The starting design is a helical minibinder of 94 residues, modelled with its second and third helices lying against the target, a glutaredoxin domain-containing protein.

Target sequence: MSETIIYTTATCPYCVRAKEILKEQGVTFREVLKGQPGFETKEQLQESIGAVVHTVPQIVLNGTYIGGCDKLAAHYGVPVWPQKG

Starting design: SKRRMINFLNDKVDEFMEEERDKFSPELFRDISNILKDKIRIAVEQGASEKTMIEMLRGAMQQILALEDDEKTKKAIRKIVGKLVDAVREYFHN

This is the structural model for those sequences.
């Protein structure tokens, strides 16, 4: 079974939002924080996901790199920032 | 209109990025410009409020700064996003 991985930093609001989306969709995921194996540097992150990137979070969904929080939200048809109401 | 807001803010991205061009490699300049424009487009298309637009821009800044190591580039990014926040406020109040 292919793994879902989210690459994050500790103080990133979009990282929090991306994890919320995954939890709401019932998706089990592993979080790799900046400084951990797979994300010790920007270069290592890019090797881990196979793409040049300049933002966090970055998501590998079921073994496929899909992009950041915006792409994850689009994948599930939810807004990146939900409006209250 | 949403198209008018997107055009206005994209022009501001181009203007503010150009003011700091010497702080970016050509590849980084292009990639950061596109990141900011994509965030603006998505937020405007989703009907984001002034507050949400500002939160989006500041969040985008933090997403970029988390990976950027060069202090001159980081300072330029903060300056650019600060000016974009000001532009959003002017759009909603004029």
């Amino acid at each position: 079974m292919s793994e879902t991985i989210i690459y994050t930093t500790a103080t990133c609001p979009y990282c929090v939002r991306a994890k919320e989306i995954l939890k709401e969709q019932g998706v089990t995921f592993r979080e790799v924080l900046k400084g951990q194996p797979g994300f010790e540097t920007k270069e290592q992150l890019q090797e881990s996901i196979g793409a040049v990137v300049h933002t966090v979070p970055q998501i590998v969904l079921n073994g496929t790199y899909i992009g950041g929080c915006d792409k994850l939200a689009a994948h599930y048809g939810v807004p990146v920032w939900p409006q209250k109401g | 209109s949403k198209r008018r807001m997107i055009n206005f803010l994209n022009d501001k991205v181009d203007e503010f990025m150009e003011e700091e061009r010497d702080k970016f490699s050509p590849e980084l300049f292009r990639d950061i410009s596109n990141i900011l424009k994509d965030k603006i487009r998505i937020a405007v298309e989703q009907g984001a409020s002034e507050k949400t637009m500002i939160e989006m821009l500041r969040g985008a800044m933090q997403q970029i700064l988390a990976l950027e190591d060069d202090e001159k580039t980081k300072k330029a990014i903060r300056k650019i996003v600060g000016k974009l926040v000001d532009a959003v406020r002017e759009y909603f109040h004029n």

From helix 2, binder L28, D31 and I35 gather around target H54, and binder K39 forms a salt bridge with target D70. From helix 3, binder T52 and M56 rest on target W81, binder Q63 meets target Y14, T55 and V56, and binder L67 sits among target F39, L45 and V53 to V56. Nothing here is measured: the structures are predicted, and every effect on binding is judged from a model's assessment of the interface. Each candidate carries one binder mutation and is compared with the incumbent, the best design so far.

Q63E, in helix 3, leaves predicted affinity about where it was. The glutamate still lies against target Y14, T55 and V56, but lacks the amide that could donate glutamine's hydrogen bond to the V56 backbone. That bond appears dispensable, and the starting design remains the incumbent.

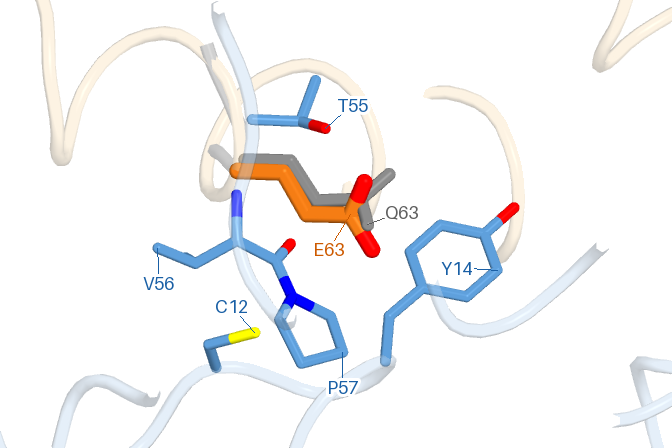
Q63E is shown with target Y14, T55 and V56, with the old side chain gray, the new one orange and target residues blue. Each close-up shows one of several predicted models, with close polar atoms joined by dashes; only those that persist from model to model count as bonds in the text.

G59A, also in helix 3, is computed to be neutral and is not kept. Glycine only grazes target Y14, whereas alanine reaches P13, Y14 and W81. Binder T52 and M56 lose contact with W81, however, so gains and losses may cancel.

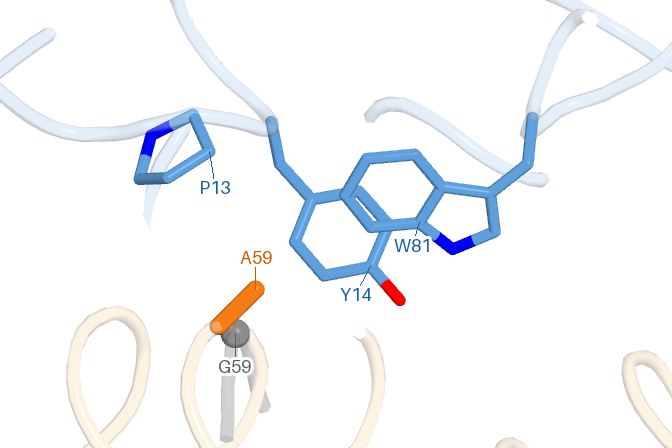
G59A is shown with target P13, Y14 and W81.

With I64L, the modelled interaction is essentially unchanged. Leucine turns a marginal helix 3 contact with target H54 and T55 into real packing, while binder K39 stops packing against target D70. The incumbent stays.

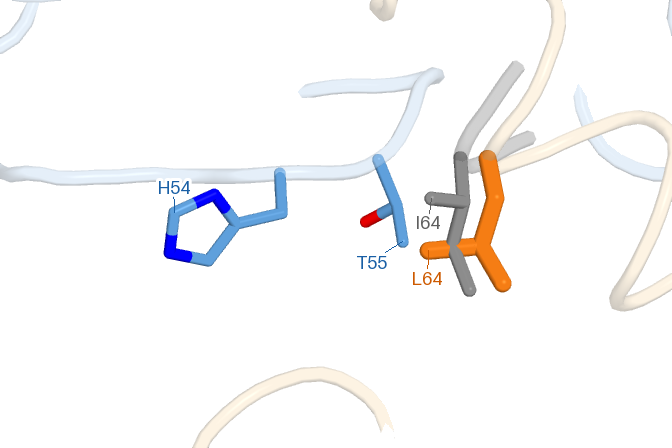
I64L is shown beside target H54 and T55.

A66G is expected to enhance affinity and gives a new incumbent. Removing the methyl group sacrifices contact with target T9 but preserves the backbone hydrogen bond to target K34, and binder L67 now reaches target K42. Glycine may let the end of helix 3 settle more comfortably, although binder K39 and T52 each lose some packing.

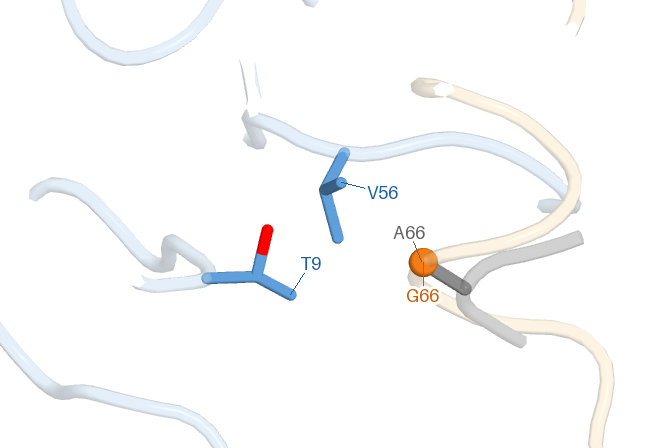
A66G is shown with target T9 and V56.

I35H, in helix 2, is predicted to stabilize the complex greatly and is carried forward. In the incumbent, isoleucine leans on target H54; histidine rests on T55 instead. Binder K39 gains contact with target Y14, binder I42 with target V80, and the backbone of binder M56 hydrogen-bonds to target Y14. The polar ring may suit this rather polar loop, and the scattered gains suggest that both helices reseat.

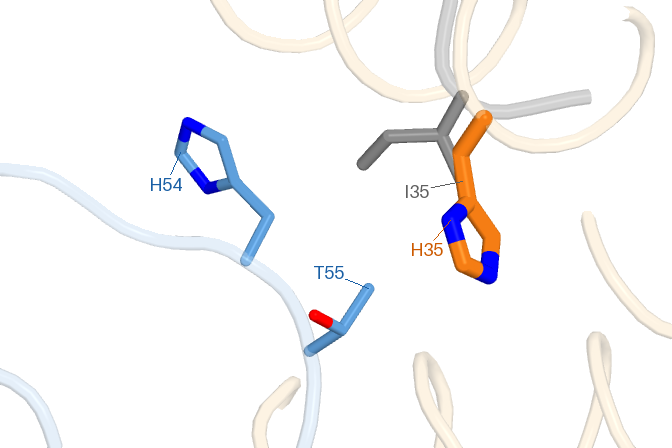
I35H is shown with target H54 and T55.

E55S, in helix 3, is computed to be strongly unfavorable and is discarded. Both glutamate and serine only brush target W81, and binder I42 loses target V80. Such small contact changes do not explain the size of the effect.

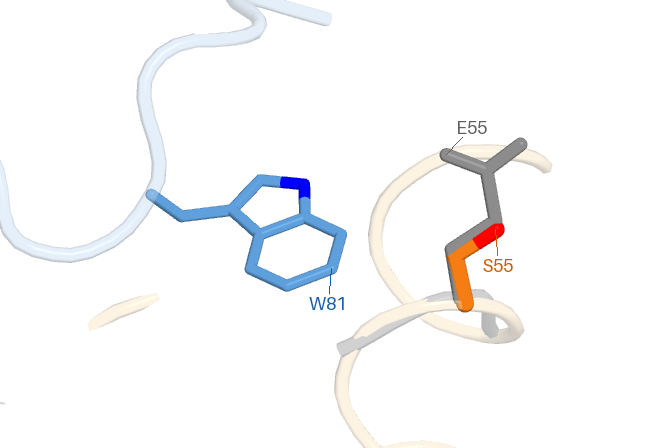
E55S is shown near target W81.

I64P is predicted to destabilize the complex severely, and the incumbent stands. Isoleucine makes little contact with target H54 and T55, but with proline the model finds no reliable binding arrangement. Proline lacks a backbone amide hydrogen and probably distorts helix 3 between the binder's contact residues Q63 and L67.

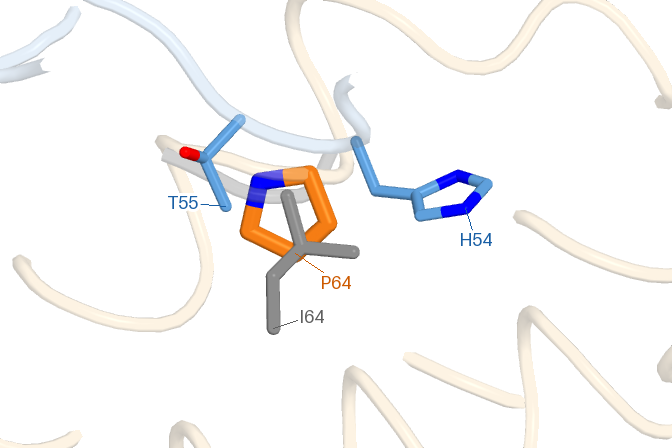
I64P is shown with target H54 and T55.

Under E55L the modelled interaction gets much weaker, and the candidate is dropped. Leucine loses even the faint contact with target W81. Binder I42, M56 and Q63 give up contacts with target V80, Y14 and V56, respectively, and binder D38 approaches the similarly charged target D70. Together with serine, this suggests that glutamate's length or charge helps to position the binder.

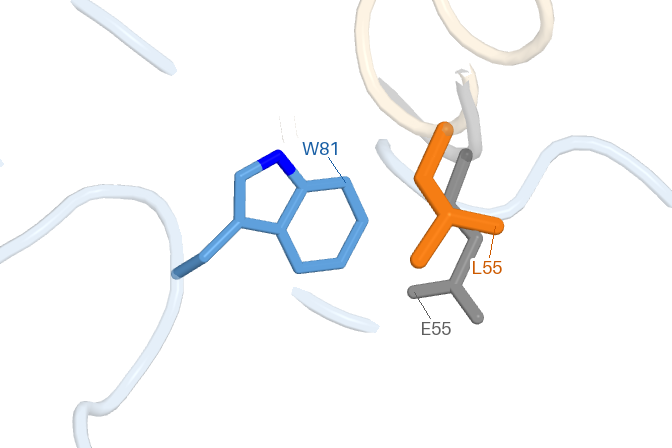
E55L is shown near target W81.

D69E, in the binder loop after helix 3, makes no appreciable difference to predicted affinity and is not retained. The longer acid trades a salt bridge with target K34 for a hydrogen bond to the backbone of target K42, apparently an even exchange.

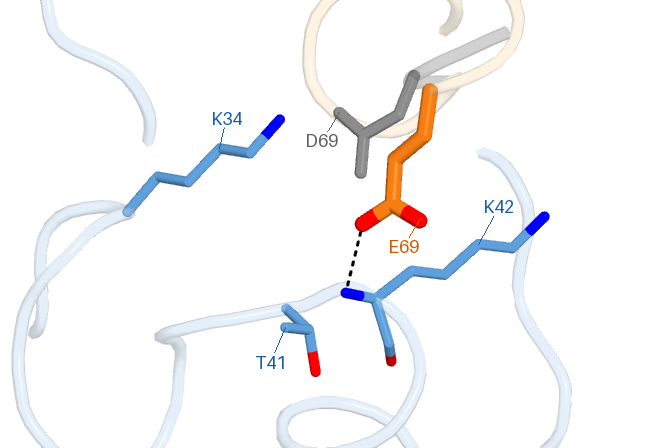
D69E is shown with target K34, T41 and K42.

Q63E, now made alongside A66G and I35H, is expected to enhance affinity greatly and joins the incumbent. Glutamate keeps the packing on target Y14, T55 and V56 and a backbone-to-backbone hydrogen bond with V56. It loses target C12 and the side-chain bond to V56, and brings its charge near target D70, none of which explains the gain. The benefit may lie elsewhere: binder E55 now hydrogen-bonds to target W81, and binder I42 moves from target V80 to D70. Since the same mutation was neutral in the starting design, its predicted value depends on the background.

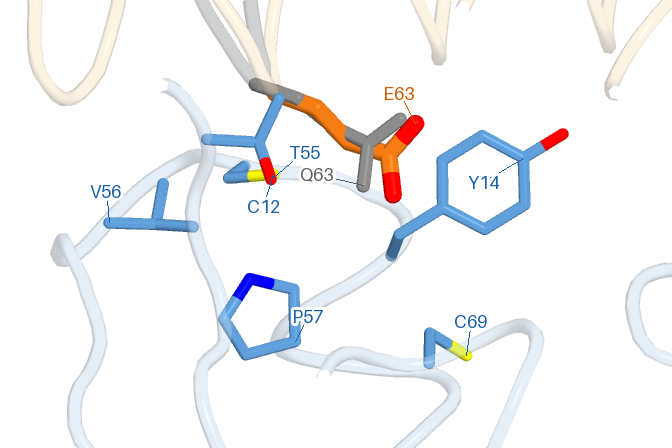
Q63E is shown with target C12, Y14, T55 and V56.

E27I, in helix 2, is expected to reduce affinity sharply and is set aside. Glutamate skims target V52 and H54, and isoleucine only H54. Farther off, hydrogen bonds from binder Q46 to the target W81 backbone and from the binder M56 backbone to target Y14 disappear. The local contacts offer no explanation.

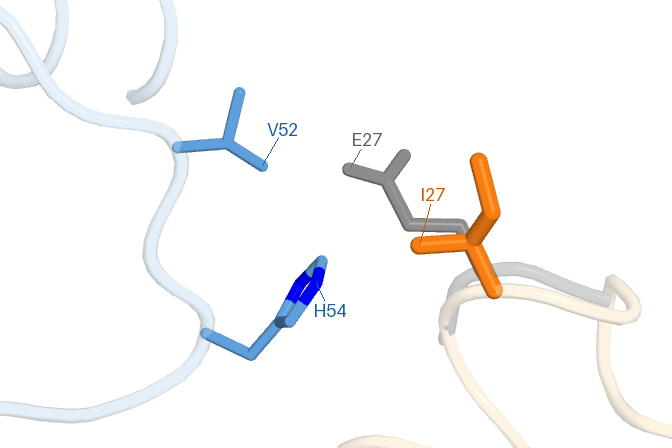
E27I is shown with target V52 and H54.

The modelled interaction becomes far weaker with L67V, which is not kept. Valine retains target K42, H54, T55 and V56 but no longer reaches F39, L45 or V53, so the shorter side chain probably leaves this hydrophobic pocket underfilled. Binder Q46 and M56 also lose their hydrogen bonds.

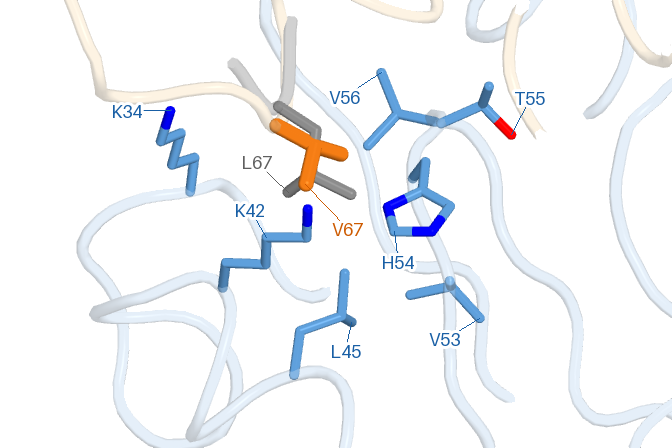
L67V is shown with target K42, L45 and V53 to V56.

E55L, repeated on the present incumbent, is computed to be highly unfavorable and is dropped. Glutamate now has a hydrogen bond to target W81, which leucine cannot make, and the bonds of binder Q46 and M56 vanish too. The W81 bond cannot be the whole reason, because replacing E55 was costly before it formed.

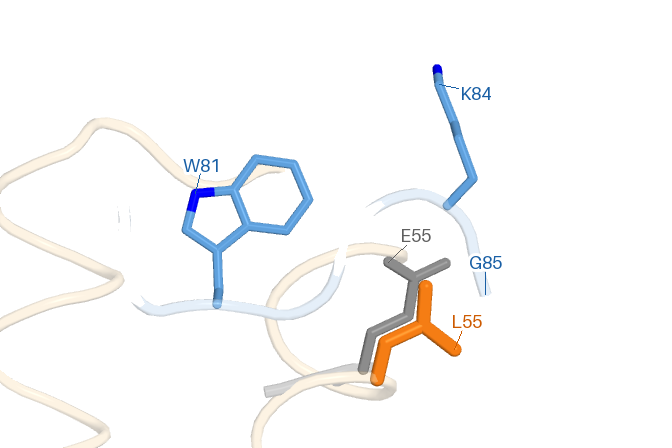
E55L is shown with target W81, K84 and G85.

L67D is predicted to destabilize the complex substantially, so leucine stays. Aspartate forms a salt bridge with target K42 but abandons all of leucine's packing, and the pose shifts to bring binder L65 against target F39, K42 and H54. As with valine, the likely cost is the loss of a well-fitted nonpolar side chain, which an ion pair does not repay.

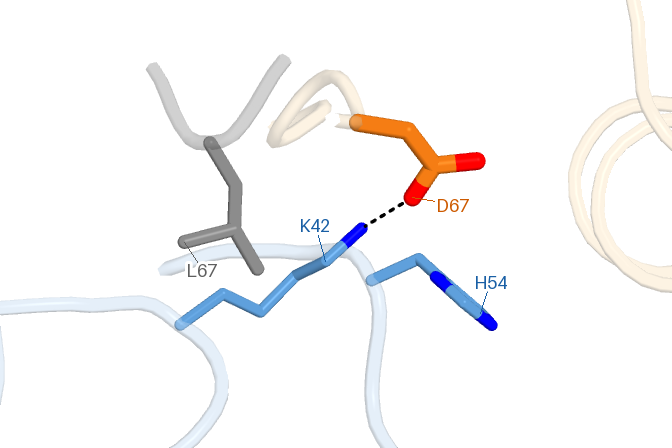
L67D is shown with target K42 and H54, with the old binder laid onto the new pose.

T52L, early in helix 3, is expected to reduce affinity and is not adopted. Leucine keeps threonine's contact with target Q83 and adds W81. The contacts do not account for the decline, but they show that extra packing need not help.

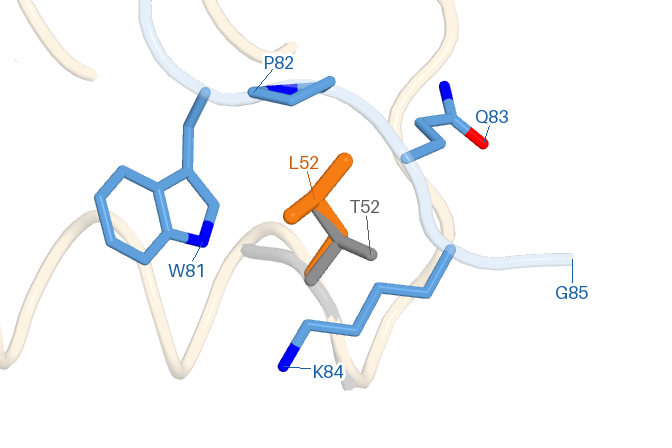
T52L is shown with target W81 and Q83.

E27Y makes the modelled interaction much weaker and is discarded. Like isoleucine, tyrosine merely grazes target H54, losing the light contact with V52, and the hydrogen bonds of binder Q46 and M56 are again lost. Both replacements remove a negative charge, which may matter to the binder's fold or orientation.

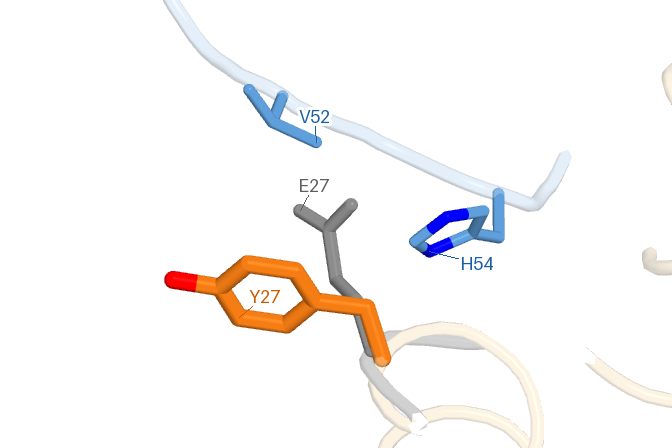
E27Y is shown with target V52 and H54.

K39Y, in helix 2, is computed to be very unfavorable and is not kept. Tyrosine packs against target Y14, D70 and V80 but cannot reproduce lysine's salt bridge with D70. Binder I42 loses target D70, and binder Q62 loses target C12. A positive charge probably suits this acidic spot better than aromatic bulk.

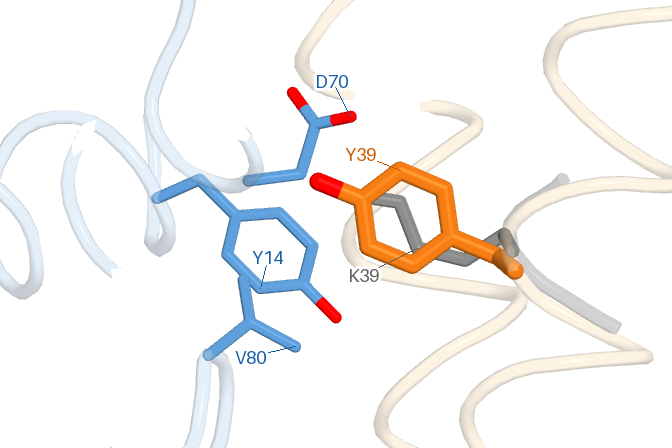
K39Y is shown with target Y14, D70 and V80.

The best design overall combines I35H, Q63E and A66G. It is predicted to bind far more strongly than the starting design, with a confidently modelled interface.

Final design: SKRRMINFLNDKVDEFMEEERDKFSPELFRDISNHLKDKIRIAVEQGASEKTMIEMLRGAMQEILGLEDDEKTKKAIRKIVGKLVDAVREYFHN

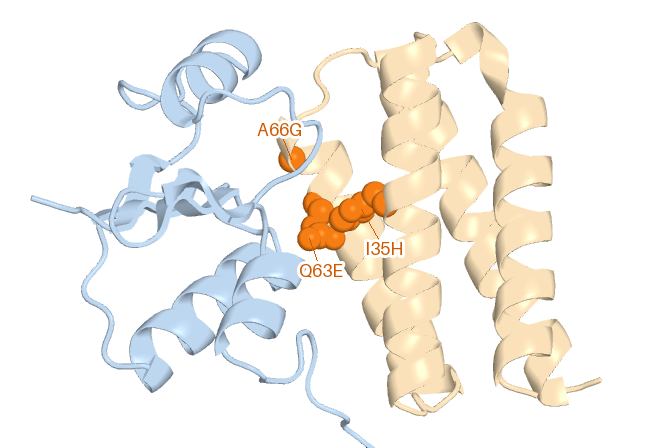
The final complex is shown with the target pale blue, the binder pale orange and the side chains that differ from the start as orange spheres.

Against this target, the predictions favor a binder anchored by helix 3, with leucine at position 67 filling the pocket of target F39, L45 and V53, and glycine beside it at 66. Binder position 63 lies against target Y14, T55 and V56, where glutamate is preferred once H35 and G66 are present. On helix 2, they favor histidine at 35 against target T55 and lysine at 39 paired with target D70. Binder L28 and D31 also hold target H54, and Q46 and M56 hold target W81, although these positions were not varied. The glutamates at binder positions 27 and 55 are worth keeping even when they make little direct contact. The predictions argue against a shorter or acidic side chain at 67, proline at 64, and hydrophobic or aromatic replacements at 27, 39, 52 and 55, while extra packing at 59 or 64 brings no computed gain.